# Nanobody edits against an FAD-binding domain from Methanocaldococcus jannaschii

The target was the FAD-binding FR-type domain of the probable dihydroorotate dehydrogenase B (NAD(+)) electron transfer subunit from Methanocaldococcus jannaschii.

Target sequence: EKPVICRIKEIIEESPTVKTFVVDKDFDFKPGQFAMLWLPGVDEKPFGFSSKNSFSVARVGEFTKKMHELKEGDIIGVRGPYGTYFEP

Starting nanobody (VHH, 117 residues): DVQLVESGGGVVQPGGSLRLSCVASGYTSGIVMMGWYRQAPGKEREKVAHIIGRVDIEYADSAKGRFTISRDESKNTVYLQMNSLRPEDTAAYYCRAQKLESDSSYWGQGTLVTVSS

The two are predicted to dock like this:
């Protein structure tokens, strides 16, 4: 219910518009699961796992733009893993 | 894209019950979370109850034991059964939906709940 507080260890620039954020905690997820990523003071949004400790984020709006402004050492919250779509 | 319509609000006495409904329409594929927030006068909007990833249910501490969130997949509808209502539950109640990896959140226009003697 409460997010796990994670520190960003590494940011990989996959493309001009996509970054992968590697965090300092592992999550035991199954394929198709997602997490809620929380930016303190901003919002939380659902993103799929790229690995047990990473998330790939495309910059497409206000929340993801703020995600792309993060640096190594910054803090985010992670809740999950959670299941899948309401309507497959 | 997605339209959310809340209903079921009203005026009730302390200890009463209400059932809120939120019907989702439009392009609803991709939704991974639906839930309820509320905003009392002069306060920030706060989480009440969420269904996340089809089966996971989460409640705010203020709602535990009194409110029940549920979903009717056949009608694309999420409900909030509110029991043992208190004056502190007076607020506008908003339905929210989120799609996976979408930067947008979808909000309903709200339904007013007033608990007063």
């Amino acid at each position: 219910e409460k997010p796990v507080i994670c520190r960003i260890k590494e940011i990989i620039e996959e493309s001009p518009t996509v970054k992968t954020f590697v965090v300092d905690k592992d999550f035991d997820f199954k394929p198709g699961q997602f997490a809620m990523l929380w930016l303190p003071g901003v919002d939380e949004k659902p993103f799929g796992f790229s690995s047990k400790n990473s998330f790939s984020v495309a910059r497409v709006g206000e929340f993801t733009k703020k995600m792309h402004e993060l640096k190594e050492g910054d803090i985010i919250g992670v809740r999950g893993p959670y299941g899948t779509y309401f309507e497959p | 894209d997605v339209q959310l319509v809340e209903s079921g609000g009203g005026v009730v006495q302390p200890g009463g019950s209400l059932r809120l409904s939120c019907v989702a329409s439009g392009y609803t594929s991709g939704i991974v979370m639906m839930g309820w927030y509320r905003q009392a006068p002069g306060k920030e909007r706060e989480k009440v109850a969420h269904i996340i990833g089809r089966v996971d249910i989460e409640y705010a501490d203020s709602a535990k034991g009194r409110f029940t969130i549920s979903r009717d997949e056949s009608k694309n509808t999420v409900y909030l059964q509110m029991n043992s209502l208190r004056p502190e539950d007076t607020a506008a109640y908003y339905c929210r939906a989120q799609k996976l990896e979408s930067d947008s959140s979808y909000w309903g226009q709200g339904t007013l709940v007033t608990v007063s003697s």

All structures and outcomes here were computed, and none was measured in an experiment. Numbering runs sequentially along each chain and follows no antibody scheme.

The site centered on target F34 and the strand residues D43 to G48. In the starting model, the binder's CDR3 lay along this strand and reached target V60 to T64, where a loop enters a helix. CDR2 faced target F34, R79 and Y82, while both CDR1 and CDR2 touched target F86. Each step edited the reference, meaning the best design up to that point, and was compared with it.

## Step 1: E101N

The model said E101N strengthened the interface, and the variant became the reference. In CDR3, binder E101 had made a backbone-to-backbone hydrogen bond with target P46, bonded to the backbone of G48 and packed against F47. Asparagine kept the hydrogen bonds, though the F47 packing dropped out of this model. A neutral amide may suit the spot because it can bond to backbone without the cost of partly burying a charge.

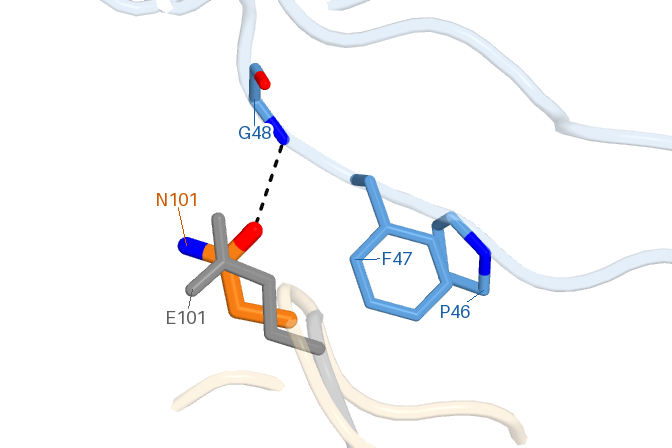
E101N beside target P46, F47 and G48, with the old side chain in gray, the new one in orange and target residues in blue. The close-ups each come from a single predicted structure, whose polar contacts are dashed; the discussion ignores those that don't recur across predictions.

## Step 2: G53T

With G53T, predicted affinity worsened, and the reference stayed. Binder G53, in CDR2, had only grazed target F34 and G83. Threonine packed against F34, but neighboring binder R54 lost its packing on target T84, and binder E58 moved away from the like-charged target E1. The added side chain may have shifted the loop at a cost greater than the new contact repaid.

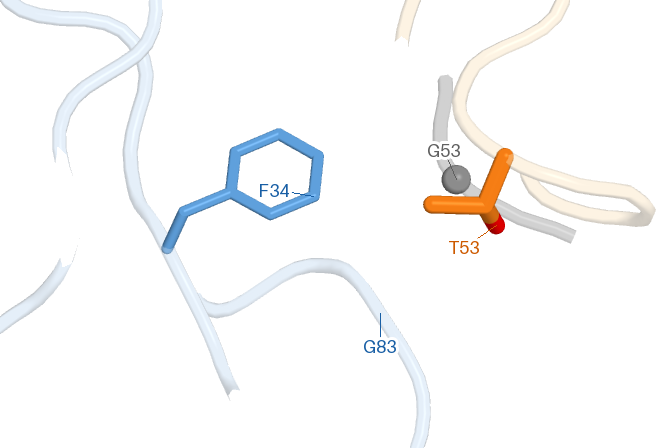
G53T with target F34 and G83.

## Step 3: V32F/G53M/E58N/L100K

For the V32F/G53M/E58N/L100K variant, predicted binding strength shrank sharply, and the edits were dropped. No reliable pose emerged, so the new contacts could not be read. Binder V32 in CDR1 and L100 in CDR3 had both packed on target F34 and P46, with L100 also reaching F47. The edits put extra bulk and a charge against this hydrophobic patch, enlarged binder G53 and removed the acid through which binder E58 paired with target R79. Any of these could have contributed.

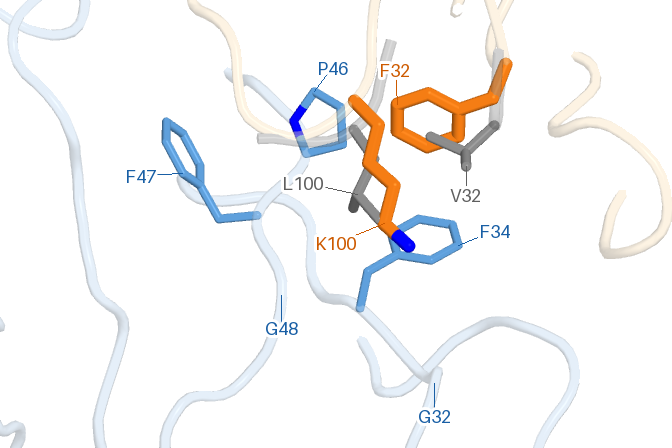
L100K and V32F with target G32, F34, P46, F47 and G48.

## Step 4: D103E

The model said D103E weakened the interface, so aspartate stayed. Binder D103, in CDR3, hydrogen-bonded to the backbone of target G61, F63 and T64 and to the T64 side chain. This arrangement resembled a helix cap, in which a carboxylate accepts bonds from exposed amides at the start of a helix. Glutamate kept the bonds to F63 and T64, but lost the G61 bond and the packing on V60 and T64. Its extra methylene probably made it too long to sit as snugly.

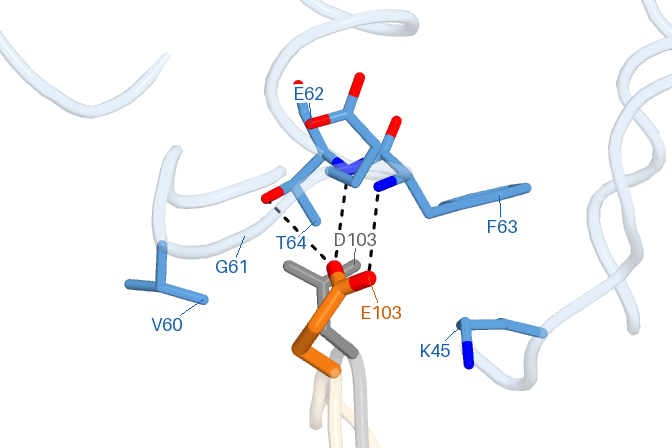
D103E with target K45, V60, G61, E62, F63 and T64.

## Step 5: V32S/R54G/L100V/D103P

Predicted affinity fell steeply with V32S/R54G/L100V/D103P, and the reference was unchanged. The model could not place this binder with confidence. Serine and valine shrank the side chains that had covered target F34 and P46, and glycine removed the one that had rested on target T84. Proline at binder 103 offered neither a carboxylate for the helix nor a backbone NH. With so much removed together, no single edit could be blamed.

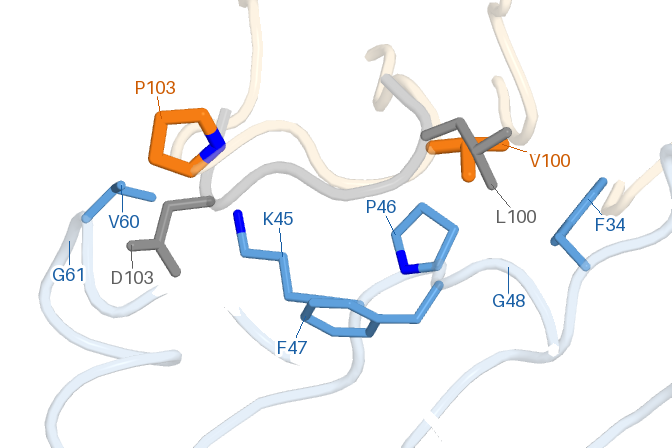
D103P and L100V with target F34, K45, P46, F47, G48, V60 and G61.

## Step 6: Q98L

For the Q98L variant, computed binding strength grew, and it became the reference, carrying E101N with it. Binder Q98, in CDR3, had hydrogen-bonded to the backbone of target E44 and packed on P46. Leucine gave up the bond and packed on both K45 and P46. A proline ring and the carbon chain of a lysine offer nonpolar surface, and covering it was apparently worth more than the polar contact.

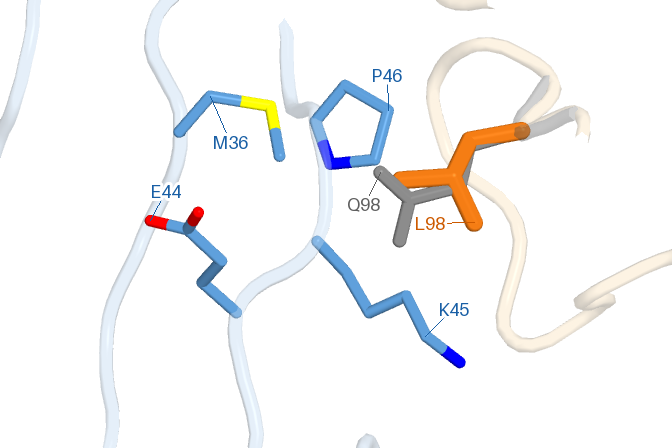
Q98L with target M36, E44, K45 and P46.

## Step 7: S29R/Y59G/N101D/D103E

The model said S29R/Y59G/N101D/D103E greatly weakened the interface, and none of the edits was kept. Binder R29 in CDR1 only brushed target E87 and P88, and binder position 59 in CDR2 had no stable contact before or after. Binder D101 kept its hydrogen bonds but lacked the packing on target F47 that N101 showed in this reference. Binder E103 again lost the bond to target G61 and the packing on T64. D103E had already been unfavorable alone, and the restored charge at 101 may have added to the loss, as may the removal of tyrosine's support within the binder.

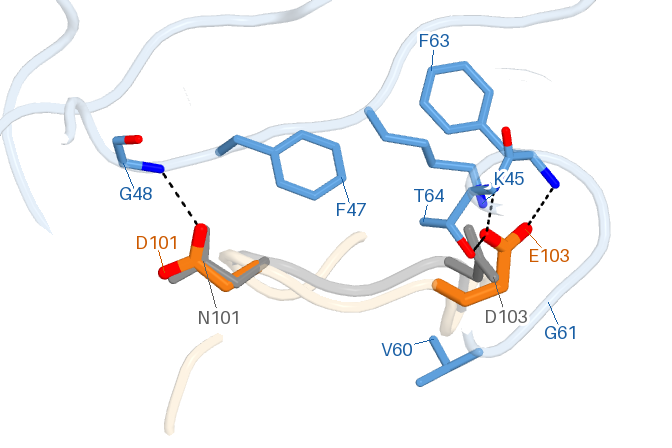
D103E and N101D with target K45, F47, G48, V60, G61, F63 and T64.

## Step 8: G53T

On the reference that now included Q98L, G53T lowered predicted affinity and was set aside. Binder G53 had lain lightly against target F34, Y82, G83, T84 and F86. Threonine packed on F34, while binder E58 lost its hydrogen bond to target Y82. As in step 2, a local gain came with a loss elsewhere in CDR2, suggesting that the loop had to move to make room.

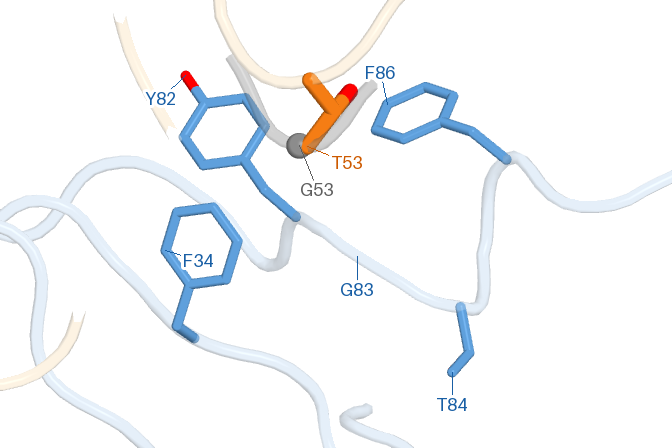
G53T with target F34, Y82, G83, T84 and F86.

## Step 9: R54S

For the R54S variant, modelled binding strength shrank, so arginine was retained. Binder R54, in CDR2, had packed on target T84 and F86. Serine made only glancing contact with target G83, T84 and Y85. The arginine had formed no salt bridge with the target, so its value here probably lay in its reach and packing surface.

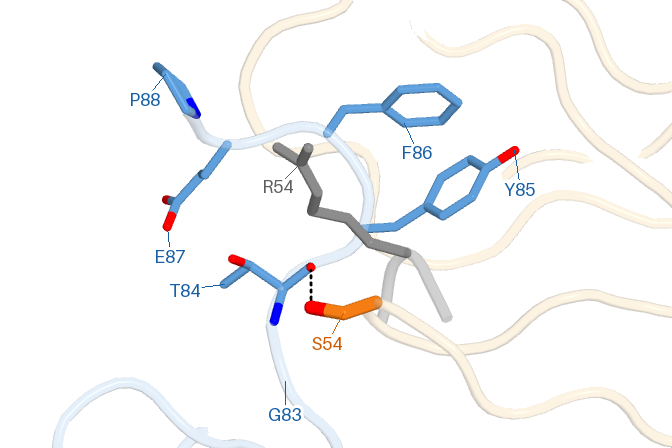
R54S with target G83, T84, Y85, F86, E87 and P88.

## Step 10: I51A

The model said I51A weakened the interface, and the edit was discarded. Binder I51, in CDR2, had packed against target F86, whereas alanine made no lasting contact. Losing hydrophobic cover for the aromatic ring was a likely cause, although isoleucine may also have supported the loop from within the nanobody.

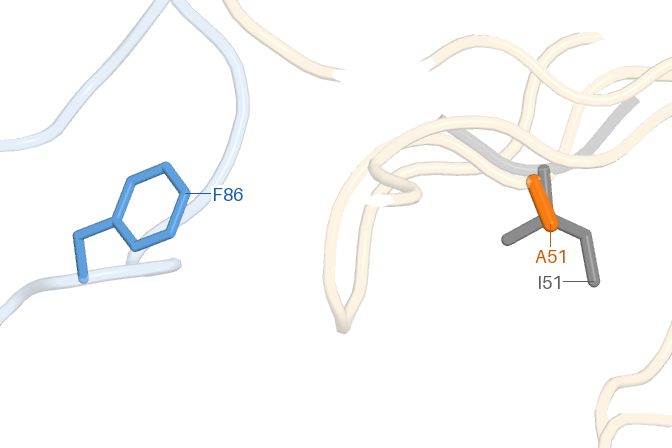
I51A with target F86.

## Step 11: G53Y

G53Y worsened predicted affinity by a large margin, and the reference stood. Tyrosine packed on target F34, G83 and T84, where glycine had made only light contact. Yet binder E58 again lost its hydrogen bond to target Y82. The ring may have wedged CDR2 out of position, or the loop may have needed a backbone shape that glycine adopts most easily.

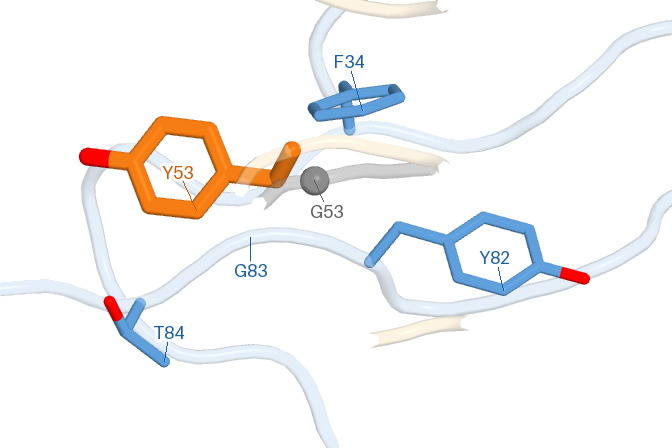
G53Y with target F34, Y82, G83 and T84.

## Step 12: S29F/M33Y/H50E/S104P

For the S29F/M33Y/H50E/S104P variant, predicted binding strength grew, and all four edits joined E101N and Q98L in the reference. In CDR1, binder M33 had only skimmed target F86, while Y33 packed on target M36. In CDR2, binder H50 had lacked a stable contact, while E50 formed a salt bridge with target R79, joining binder E58 on that arginine. Binder position 29 stayed clear of the target, and position 104 in CDR3 still just brushed target K45.

Elsewhere, binder I52 gained packing on target M36, binder E58 bonded to the backbone of target E1, and binder S105 bonded to target K45. The new charge pair and the cover over M36 were plausible sources of the gain, but no edit was tested alone.

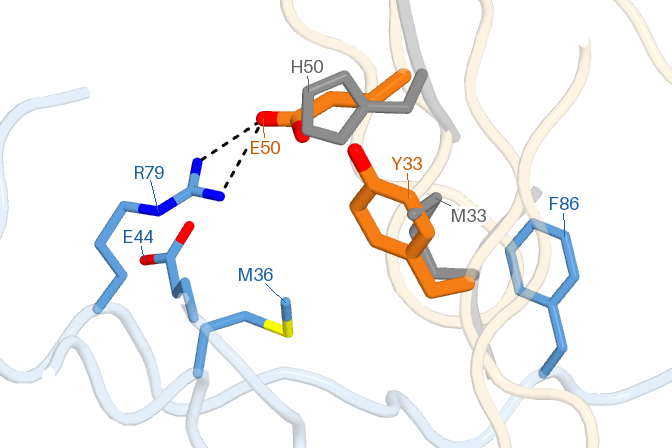
M33Y and H50E with target M36, E44, R79 and F86.

## Step 13: F29S/E50H/V55T/E58D

The model said F29S/E50H/V55T/E58D weakened the interface, and the reference held. Binder positions 29 and 55 had no persistent target contact in either form. Binder H50 and the shorter D58 only grazed target R79, so the salt bridges from both glutamates disappeared. D58 also lost the packing and hydrogen bond that E58 had made with target E1. Leaving R79 without these acidic partners was the most evident explanation.

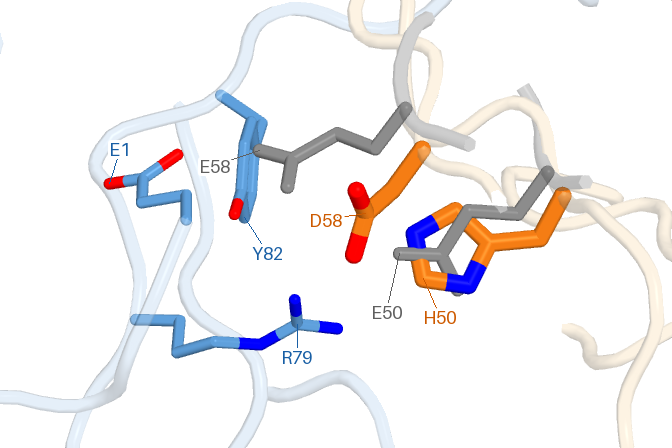
E58D and E50H with target E1, R79 and Y82.

## Step 14: E50H/R54G/D56N/S102R

Predicted affinity dropped with E50H/R54G/D56N/S102R, and the edits were not carried forward. Binder H50 again failed to replace the salt bridge to target R79. Binder R54 no longer had a stable target contact in this reference, and glycine made none. Binder N56 packed on target Y82 as aspartate had, while R102 in CDR3 only skimmed target K45 and P46. The lost salt bridge was the clearest change, though placing arginine near a lysine may also have cost something.

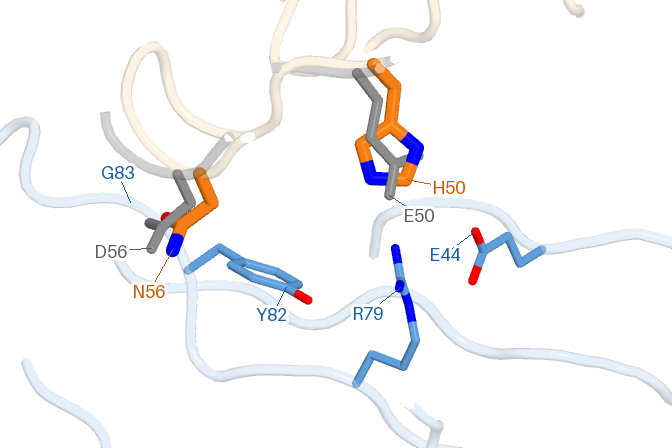
D56N and E50H with target E44, R79, Y82 and G83.

## Step 15: E50H/D56N/E58D/S102R

For the E50H/D56N/E58D/S102R variant, computed binding strength shrank, leaving the reference in place. Neither binder H50 nor D58 formed a salt bridge with target R79, and D58 retained only a faint contact with target E1. Binder N56 still packed on target Y82, and R102 just reached target P46. Every variant carrying E50H had fared worse, which supported a role for that glutamate without isolating it.

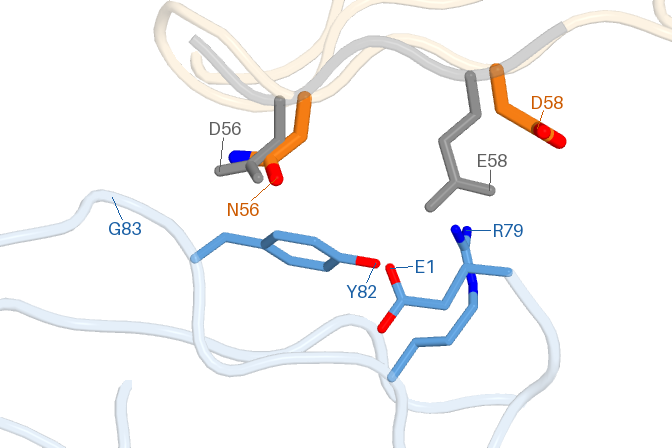
E58D and D56N with target E1, R79, Y82 and G83.

## Step 16: D56E

The model said D56E left the interface about as strong as before, and the reference kept aspartate. Both acids at this CDR2 position packed on target Y82 without forming a salt bridge. That contact seemed to tolerate extra length, unlike the hydrogen-bond network around binder D103.

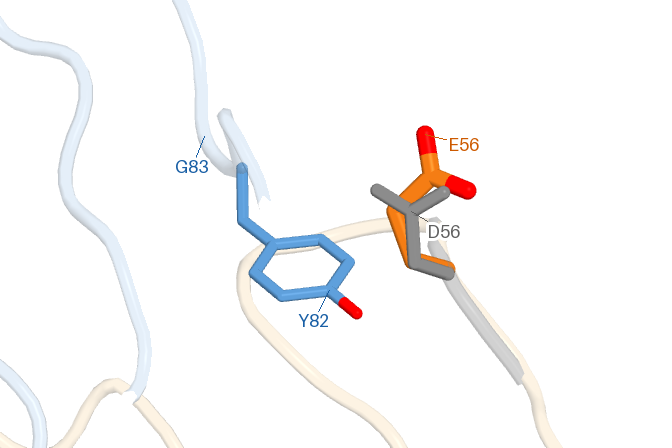
D56E with target Y82 and G83.

## Step 17: G53I

With G53I, predicted affinity worsened, and glycine stayed. Binder G53 had only brushed target F34. Isoleucine packed on F34 and G83, but neighboring binder I52 lost its packing on target M36. As with threonine and tyrosine, adding a side chain appeared to disturb the rest of CDR2.

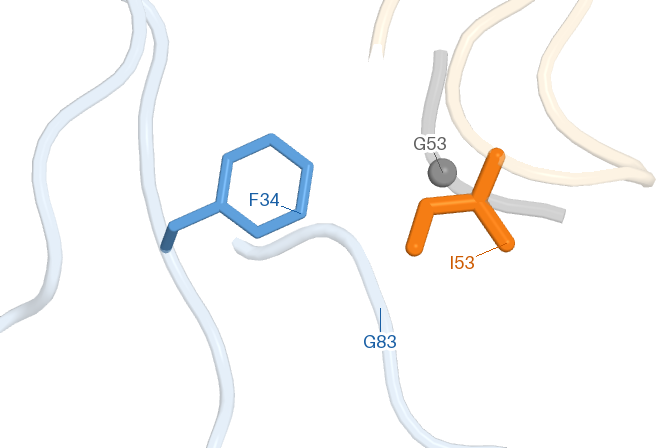
G53I with target F34 and G83.

## The final design

The best design overall came from step 12 and carried S29F/M33Y/H50E/Q98L/E101N/S104P. It was predicted to bind far better than the starting nanobody, and its interface was modelled with confidence.

Final sequence: DVQLVESGGGVVQPGGSLRLSCVASGYTFGIVYMGWYRQAPGKEREKVAEIIGRVDIEYADSAKGRFTISRDESKNTVYLQMNSLRPEDTAAYYCRALKLNSDPSYWGQGTLVTVSS

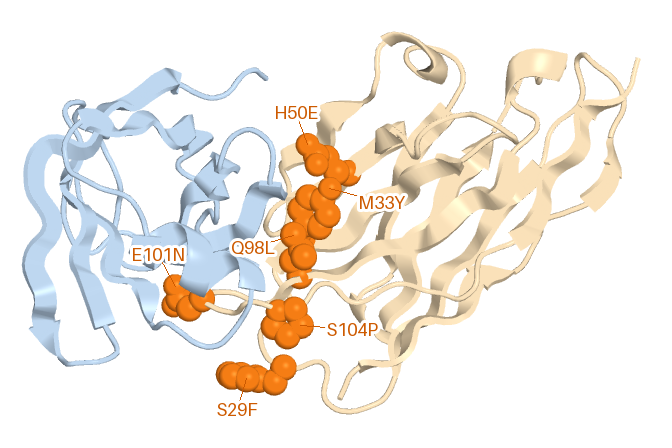
The whole final complex, with the target in pale blue, the binder in pale orange and the side chains that differ from the start as orange spheres.

## What this target wants from a binder

The predictions favored a hydrophobic center, with binder V32, I52, L98 and L100 covering target F34, P46, F47 and part of K45, and binder Y33 joining I52 on target M36. Beside it, they favored neutral asparagine at binder 101 against the target backbone, and the short carboxylate of binder D103 at the start of the E62 to T64 helix.

Around the edge, the favored design had glutamates at binder 50 and 58, long enough to reach target R79, although this evidence came from combined edits. Binder K47 and R96 paired with target E44 and D43 but were never varied. Binder 56 accepted either acid against target Y82. Binder I51 and R54 were preferred over smaller residues while they packed near target F86, though neither held a stable contact in the final model.

The predictions argued against lengthening binder D103 and against replacing binder G53, where every single edit added local packing but cost a contact elsewhere in CDR2. Combinations that altered both V32 and L100 left no reliable pose, and those that removed the salt bridges to target R79 were also disfavored.